The target is a HAD family hydrolase from Pseudomonadota.

Target sequence: MILFLDFDGVLHPEYDGQPTPADRQFCHLERFEAVMRDFPHVEIVISSMWRYEFTLDQLRAQFSPDIAARIIDMTPQTERIDGKYLPARREGEILDWITAAGREDAPWVALDDADWQFQKHRDRLVTCTWYIGLDDTTAETLRTALRNEGHMT

Starting minibinder: DRRRLLEFRRKLRKELRPVRFLFRRRLAAARSSSGSSAAEILQIFARFLYDFRKIREALEAQLAAEQ

This is the structural model for those sequences.
């Protein structure tokens, strides 16, 4: 089981191209980590734009040690813009990672606010409202998704 | 309609974030390399404009299909 994790509009609200205020950054992290502790076998792959600016170790450092240990990789940085994945670019990056890692048979869920970036696999997407992020309702939706995909093994 | 235009602008801005980051990174790398030519700099700009156009066109097509 793999969770593909976005940050902006998920672990904190997004401010439509403006920087997240410092006191709001990762304001939903505790809620996210509580969900992940309920599903200790779920591996995390970072799909956030933050992977362009920061190393995997720098991104892990944002999390509690037990959750950081479960962050195994990041999706690839795409250097190509092609019509095959546009506008479903996030989905394409996820599928490319799955293929490269040999994980085609692994169940997966995505936690993201950019729903237009998912088309073929929207049933695997737990969508956050971008100006809210991971609230209690969406966290419960995430728990349900992780329960359902986890039973496929 | 005005709501759809605002949403399109937001999606476009979010889609362009990695393109802007790659443009800045490529430009910074070219400037810190000795001997970067004007042609190499222009190619970095040309790639940015191409990527911008492709993203804008894809989002426009998606919006049209949703109507």
């Amino acid at each position: 089981m793999i969770l593909f994790l976005d940050f902006d509009g998920v672990l904190h609200p997004e401010y439509d191209g403006q920087p997240t205020p410092a006191d709001r950054q990762f304001c939903h992290l505790e809620r996210f980590e509580a969900v992940m502790r309920d599903f200790p076998h779920v591996e995390i792959v970072i799909s956030s734009m933050w992977r362009y600016e920061f190393t995997l170790d720098q991104l892990r450092a944002q999390f509690s040690p037990d959750i950081a240990a479960r962050i195994i990789d990041m999706t690839p940085q795409t250097e190509r813009i092609d019509g095959k994945y546009l506008p479903a670019r996030r989905e394409g990056e996820i599928l490319d990672w799955i293929t490269a890692a040999g994980r085609e048979d692994a169940p997966w869920v995505a936690l993201d606010d950019a729903d237009w970036q998912f088309q073929k696999h929207r049933d695997r997407l737990v969508t956050c409202t971008w100006y809210i992020g991971l609230d209690d309702t969406t966290a419960e939706t995430l728990r349900t998704a992780l329960r359902n995909e986890g039973h496929m093994t | 309609d005005r709501r759809r235009l605002l949403e399109f602008r937001r999606k476009l801005r979010k889609e362009l974030r990695p393109v802007r980051f790659l443009f800045r990174r490529r430009l910074a790398a070219a400037r810190s390399s000795s001997g970067s030519s004007a042609a190499e700099i222009l190619q970095i700009f040309a790639r940015f404009l191409y990527d911008f156009r492709k993203i804008r066109e894809a989002l426009e097509a998606q919006l049209a299909a949703e109507q």

All structures and changes in binding described here are predictions from a computational model, with nothing measured.

Q: What do the binder mutations K14F, E15W and Q62R do to the starting design?

A: The variant ranks far worse, and the model cannot place it reliably. In the starting design, binder Lys14 forms salt bridges with target Glu14 and Asp113, while binder Glu15 pairs with target Arg89 and hydrogen-bonds to Trp116 and Gln117. Aromatic replacements give up those charges, a plausible cost. Binder Gln62, which meets target Pro87 and the Trp116 backbone, changes too, so the blame cannot be divided.

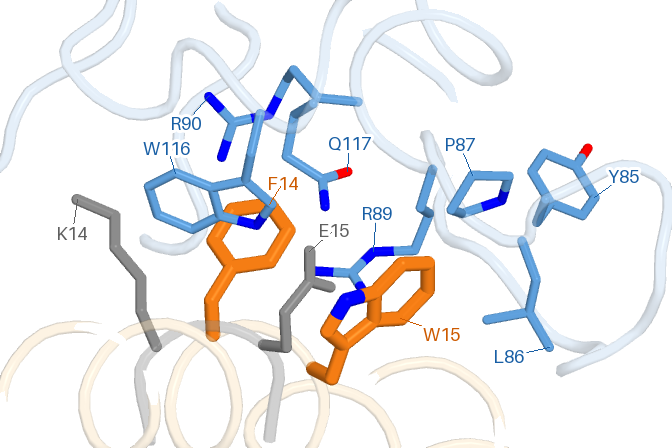
K14F and E15W near target Arg89, Trp116 and Gln117, with old side chains in gray, new ones in orange and target residues in blue. The close-ups each come from a single predicted structure, whose polar contacts are dashed; only those that persist from model to model count as bonds in the text.

Q: How does the starting design respond to R13N, Y50R and I55T?

A: Together they are predicted to be harmless but bring no gain, so they are left out. Binder Asn13 loses the arginine's salt bridge to target Asp16. On the second helix, Thr55 only grazes target Ile81 and Leu86, which isoleucine rested against, and Arg50 gives up a marginal contact with Ile81. These contacts may be dispensable here, or the mutations may offset one another.

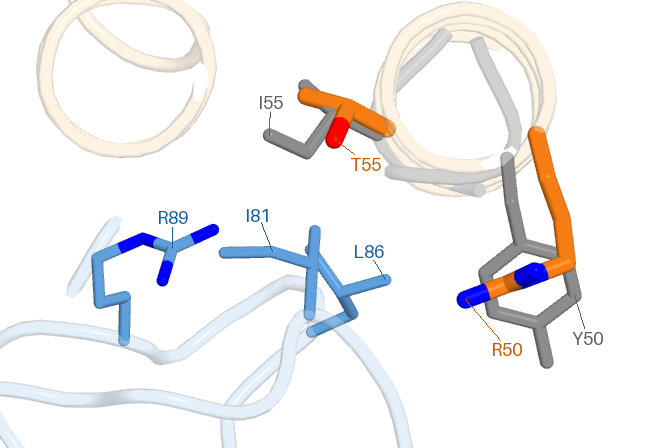
I55T and Y50R with target Ile81, Leu86 and Arg89.

Q: What about K14D, R47Y and L59Q?

A: This variant ranks far worse, with no dependable bound arrangement. K14D puts a negative charge where the binder's lysine paired with target Glu14 and Asp113, so repulsion is a likely contributor. The variant also replaces binder Arg47, which hydrogen-bonds to the backbone of target Glu79, and Leu59, at the fringe of target Pro87 and Trp116.

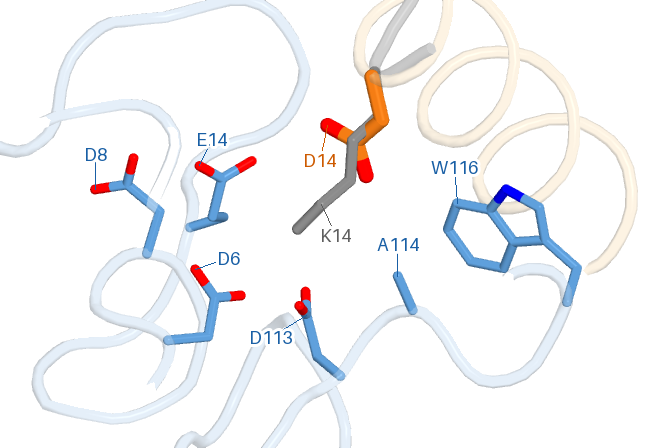
K14D beside target Asp8, Glu14, Asp113 and Trp116.

Q: Suppose the binder takes K11L, E15I and A58N?

A: The combination is predicted to be very harmful, and the binder's position becomes uncertain. Its Lys11 lay against target Trp116, and its Ala58 against Leu86. Isoleucine at binder position 15 cannot make glutamate's side-chain hydrogen bonds, and polar asparagine may suit a leucine neighbor poorly, but neither explanation is tested alone.

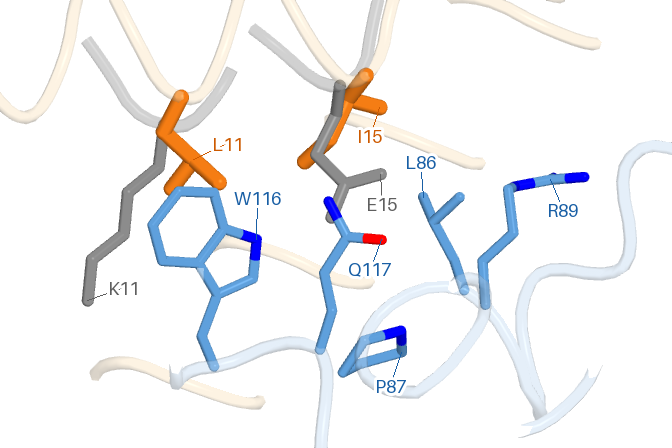
E15I and K11L near target Arg89, Trp116 and Gln117.

Q: What happens with K11R, P18L and F21V, all on the binder's first helix?

A: The variant ranks better and becomes the working design. Binder Leu18 keeps proline's contacts with target Met49 and Tyr52 and also reaches Ile81 and Arg89. Leucine probably fills this largely nonpolar patch more fully, and it restores a backbone hydrogen-bond donor that proline denies the helix. Binder Arg11 stays on target Trp116, while the smaller Val21 keeps Tyr52 but releases Met49 and Glu53. The credit belongs to the set.

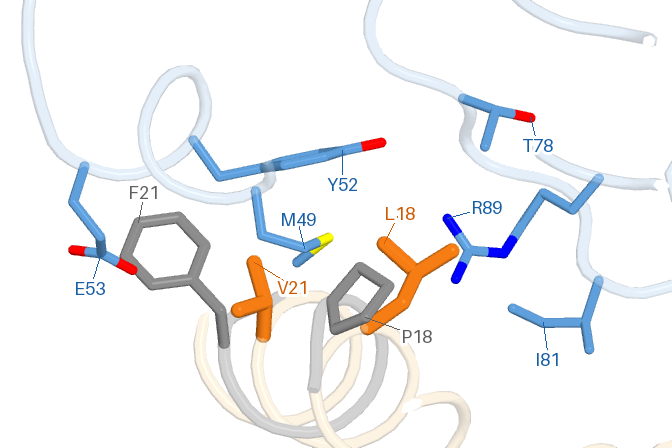
P18L and F21V with target Met49, Tyr52, Ile81 and Arg89.

Q: How does this working design fare with R9Y, R13Q and K14M?

A: It ranks worse. Binder Met14 still lies against target Trp116 but cannot form salt bridges with Glu14 and Asp113, and binder Gln13 loses the charge pairing with target Asp16. Position 9 has no lasting contact either way. The pattern suggests that a long side chain at binder position 14 needs its positive tip as well.

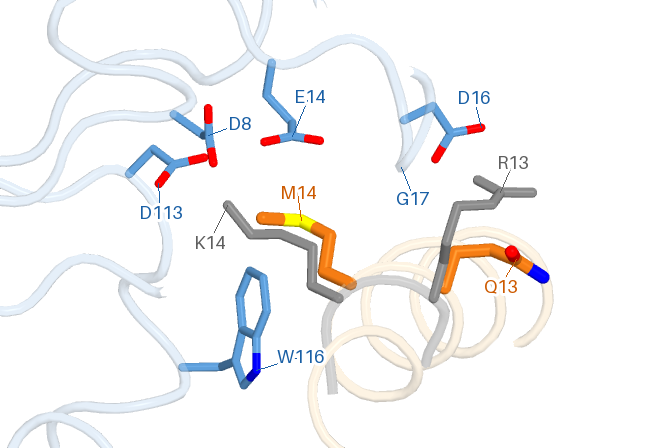
K14M and R13Q near target Glu14, Asp16, Asp113 and Trp116.

Q: What is the effect of R13N, E15L and R26N?

A: They are predicted to be harmful. Binder Leu15 rests on target Trp116 but gives up glutamate's hydrogen bonds and its salt bridge to Arg89. Binder Asn13 hardly reaches target Asp16, and Asn26 loses a hydrogen bond to the target's Glu79 backbone. R13N was tolerated in an earlier combination, so the other losses, or their sum, may matter more.

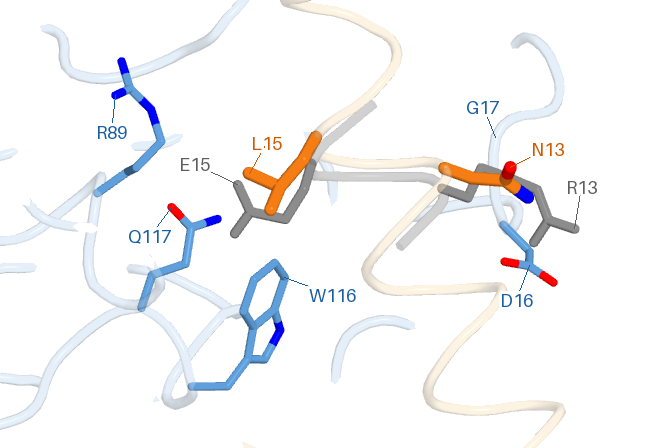
E15L and R13N with target Asp16, Arg89, Trp116 and Gln117.

Q: And if the mutations are E15M, R25S and Y50T?

A: The ranking is essentially unchanged, and the working design stays as it is. Binder Met15 trades polar bonds for packing against target Arg89 and Trp116, which its long, flexible chain may make a fair exchange. Binder Ser25 loses hydrogen bonds to target Tyr52 and Gln77, and Thr50 loses one to Asp82. A new salt bridge from binder Arg26 to target Glu79 may help compensate.

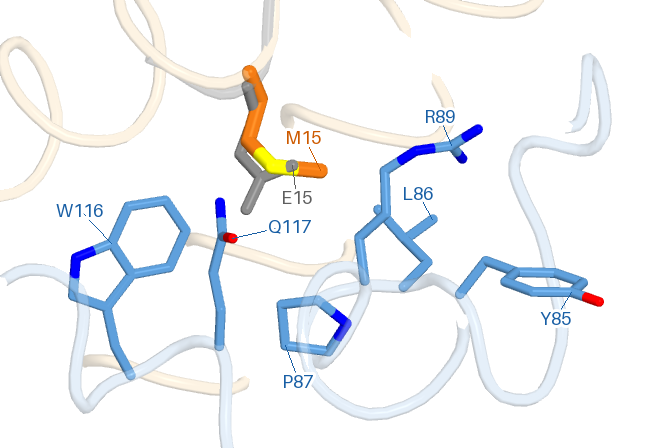
E15M beside target Arg89, Trp116 and Gln117.

Q: Where do L18D, V21L and I55L leave the design?

A: It ranks far worse. Binder Asp18 gains a salt bridge to target Arg89 but loses Tyr52 and Ile81, and binder Leu55 also slips from Ile81. Binder Leu21 does extend to target Met49 and Glu53. A likely reading is that the new ion pair cannot repay the lost packing and the cost of putting a charge among nonpolar groups.

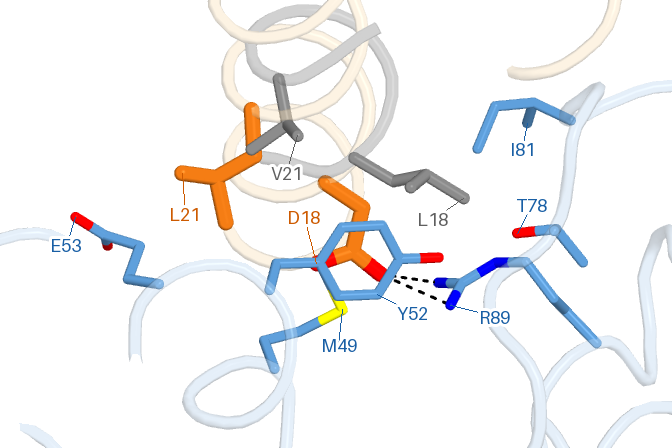
L18D and V21L among target Met49, Tyr52, Ile81 and Arg89.

Q: What follows from R10L, R11F and V21E?

A: The predicted harm is large, and no trustworthy complex emerges. Binder Arg10 lay against target Trp116 and Trp130, and Arg11 against Trp116. Arginine's flat, charged end suits aromatic rings, and these tryptophans have acidic neighbors, so purely hydrophobic replacements may fit poorly. V21E also puts a charge where the binder's valine met target Tyr52.

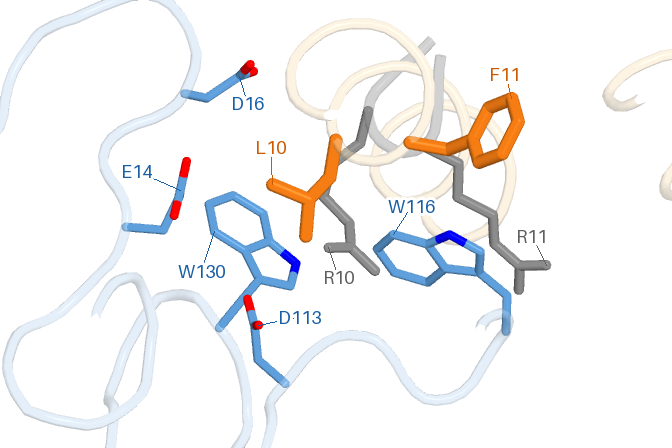
R10L and R11F near target Asp113, Trp116 and Trp130.

Q: How do the conservative mutations L18M, V19I and L59I compare?

A: They rank worse than the working design. Binder Met18 keeps leucine's partners and adds target Thr78, but Ile19 loosens valine's contact with target Ile81, and Ile59 loses a faint one with Trp116. Binder Leu22 also comes off Ile81. Close fit around that target residue may matter more than extra reach, though these small shifts do not settle it.

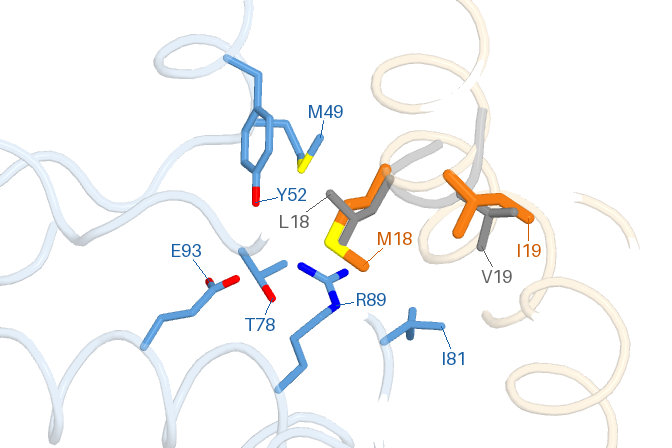
L18M and V19I with target Met49, Tyr52, Thr78 and Ile81.

Q: What do L6R, Y50R and Q62V bring?

A: The trio is predicted to be helpful and joins the working design. Binder Val62 leaves glutamine's contacts with target Trp116 and settles against Pro87, a natural partner for a small nonpolar group. Binder Lys54 now meets target Ile81. Neither new arginine holds a lasting contact, and Tyr50's hydrogen bond to target Asp82 is gone. Added positive charge could suit this acidic surface, but the contacts only partly explain the gain.

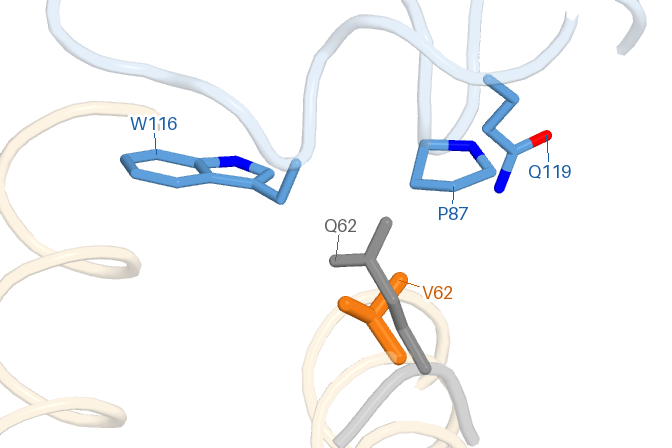
Q62V beside target Pro87 and Trp116.

Q: How does the updated working design take R10Y, E15S and A58V?

A: The result ranks far worse. Binder Tyr10 leaves target Asp16 but keeps Trp130, reaches Glu14 and Trp116, and hydrogen-bonds to Asp113, while Val58 stays on target Leu86. However, binder Ser15 is apparently too short to keep the hydrogen bonds to target Trp116 and Gln117, and binder Lys14 loses its salt bridge to target Glu14. Those losses may outweigh tyrosine's gains.

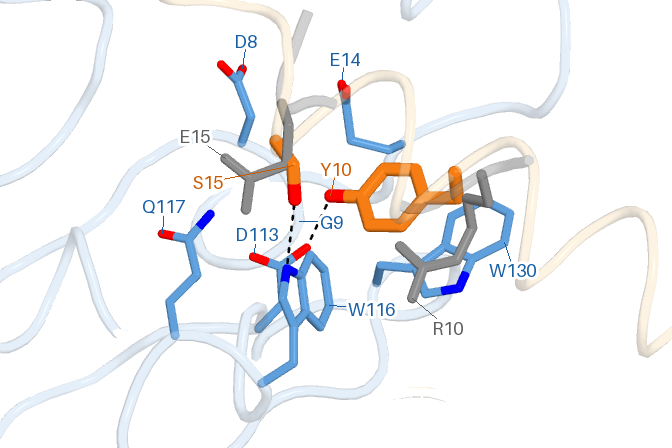
R10Y and E15S with target Glu14, Asp113, Trp116, Gln117 and Trp130.

Q: What comes of R13Y, R47Q and E66D?

A: The variant is predicted to be very harmful. Binder Tyr13 cannot keep the salt bridge to target Asp16, and binder positions 47 and 66 lose only glancing contacts, with target Glu79 and with Trp116 and Arg122 respectively. Since that bridge was lost harmlessly once before, the contacts do not account for so large a drop.

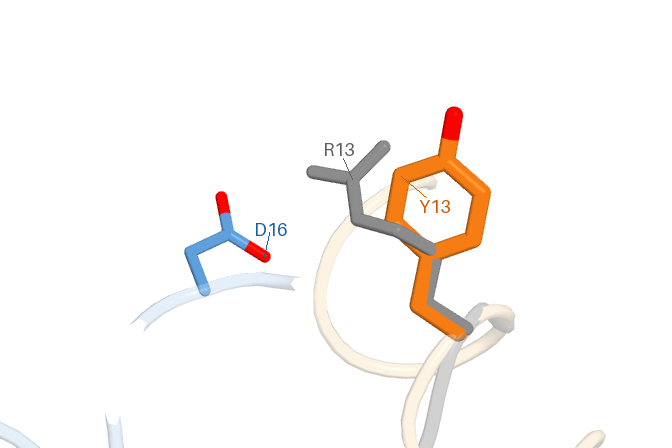
R13Y next to target Asp16.

Q: What if side chains shrink, through L22A, D51A and I55V?

A: This ranks worse. Binder Ala22 still touches target Glu79 and now Ile81, and Ala51 stays on Ile81. Binder Val55 shifts from target Ile81 to Leu86, and Lys54 leaves Ile81 too. Smaller side chains may enclose this target loop less snugly even while staying in touch with it.

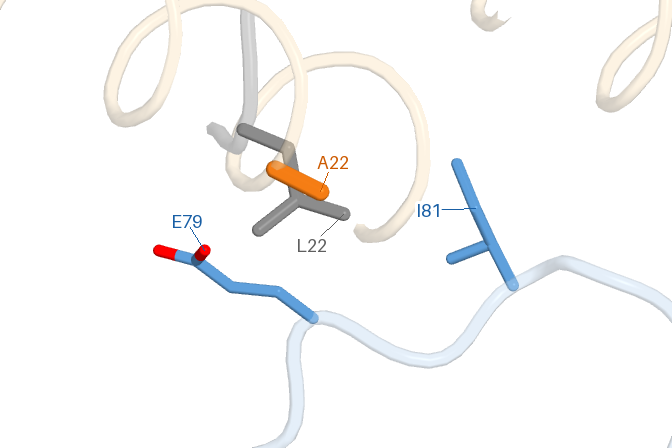
L22A with target Glu79 and Ile81.

Q: How do K14F, A58W and L59V turn out?

A: They rank far worse. Binder Phe14 lies against target Arg90, Ala114, Trp116 and Gln117, but the salt bridges to Glu14 and Asp113 vanish, as does binder Glu15's hydrogen bond to Trp116. Binder Trp58 covers target Leu86 and Pro87, while Val59 loses Trp116. Again, packing seems a poor substitute for the lysine's charge.

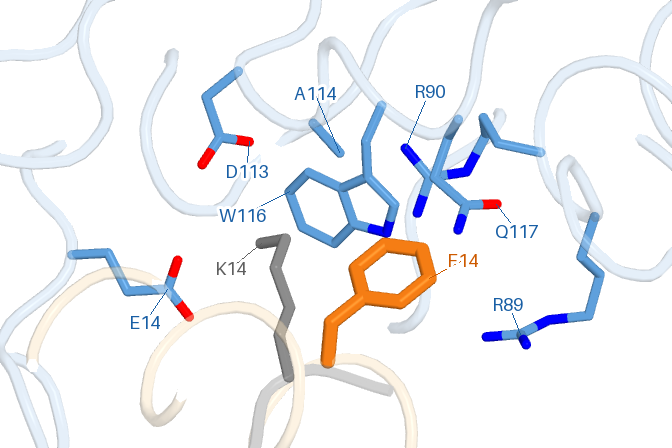
K14F among target Glu14, Arg90, Asp113 and Trp116.

Q: What does the model make of R11M, D51L and K54W?

A: It ranks the variant far worse and finds no convincing placement. Binder Asp51 and Lys54 both bordered target Ile81, and bulkier hydrophobic groups may crowd that loop. R11M also removes the binder's positive charge beside target Trp116. Without a reliable structure, either explanation is tentative.

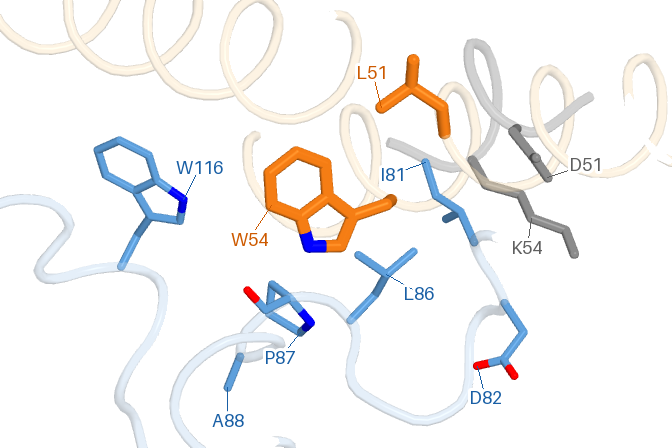
K54W and D51L near target Ile81, Asp82 and Leu86.

Q: What happens with R10A, R11G and R17M?

A: Severe harm is predicted, with the binding arrangement left unresolved. Alanine and glycine remove the binder side chains that covered target Asp16, Trp130 and Trp116, and glycine may weaken the helix. Methionine at binder position 17 might preserve arginine's packing on target Met49, but cannot form its salt bridge to Asp8.

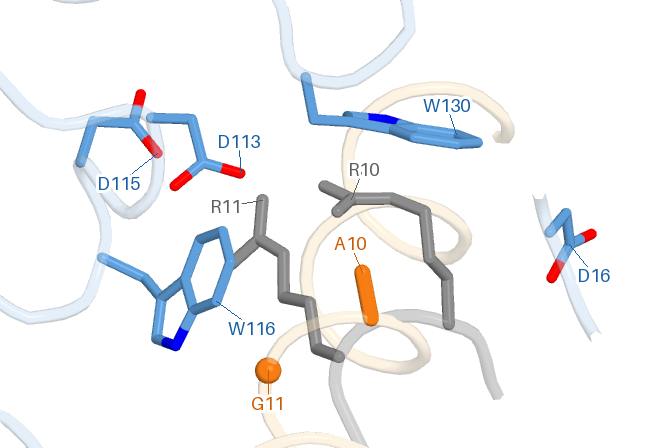
R10A and R11G near target Asp16, Trp116 and Trp130.

Q: How do E15D, R26K and E66K fare?

A: The variant ranks worse. Binder Asp15 keeps the hydrogen bonds to target Trp116 and Gln117, and Lys26 skims target Glu79 just as arginine did. Binder Lys66 loses slight contacts with target Trp116 and Arg122. The shorter acid or the reversed charge could be responsible, but the contacts show no clear cause.

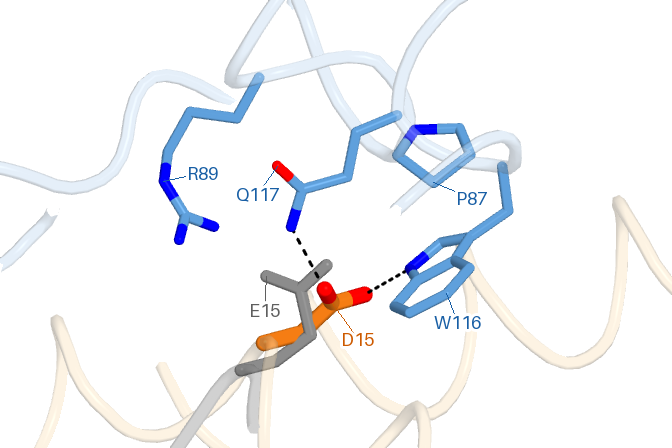
E15D beside target Arg89, Trp116 and Gln117.

The best design overall carries K11R, P18L and F21V together with L6R, Y50R and Q62V. It ranks far better than the start, and its interface is predicted with confidence.

Final sequence: DRRRLREFRRRLRKELRLVRVLFRRRLAAARSSSGSSAAEILQIFARFLRDFRKIREALEAVLAAEQ

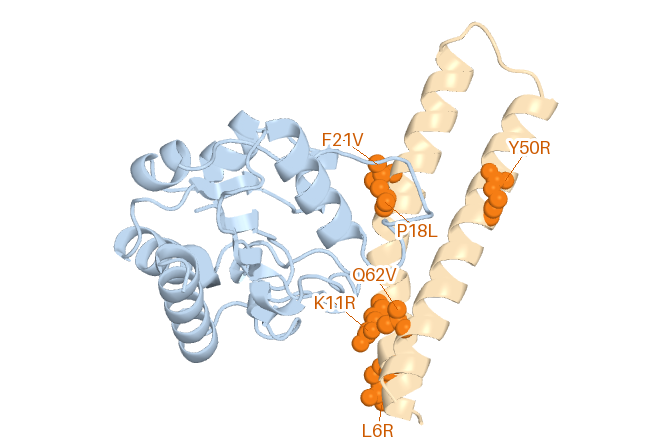
The final complex, with the target in pale blue, the binder in pale orange and side chains that differ from the start as orange spheres.

The predictions favor a binder whose first helix presents long, positive side chains to the target's acidic loops and tryptophans. Binder Lys14, pairing with target Glu14 and Asp113, has the most consistent support: every variant replacing it ranks worse, although always with other mutations present. Binder Arg10 against target Asp16 and Trp130, Arg11 against Trp116, and Arg17 with Asp8 also appear worth keeping, while the evidence for Arg13 is mixed. At binder position 15, glutamate hydrogen-bonds to target Trp116 and Gln117, and methionine is the only replacement seen in a harmless combination.

The other half of the modelled interface favors moderately sized nonpolar groups: binder Leu18 among target Met49, Tyr52, Ile81 and Arg89, Val21 on Tyr52, and Leu22 on Glu79. The binder's second helix adds Ile55 on target Ile81, Ala58 on Leu86, Leu59 on Trp116 and Val62 on Pro87. The predictions argue against removing the first helix's positive charges, placing an acid at binder position 14 or 18, and putting tryptophan against the target loop from Ile81 to Pro87.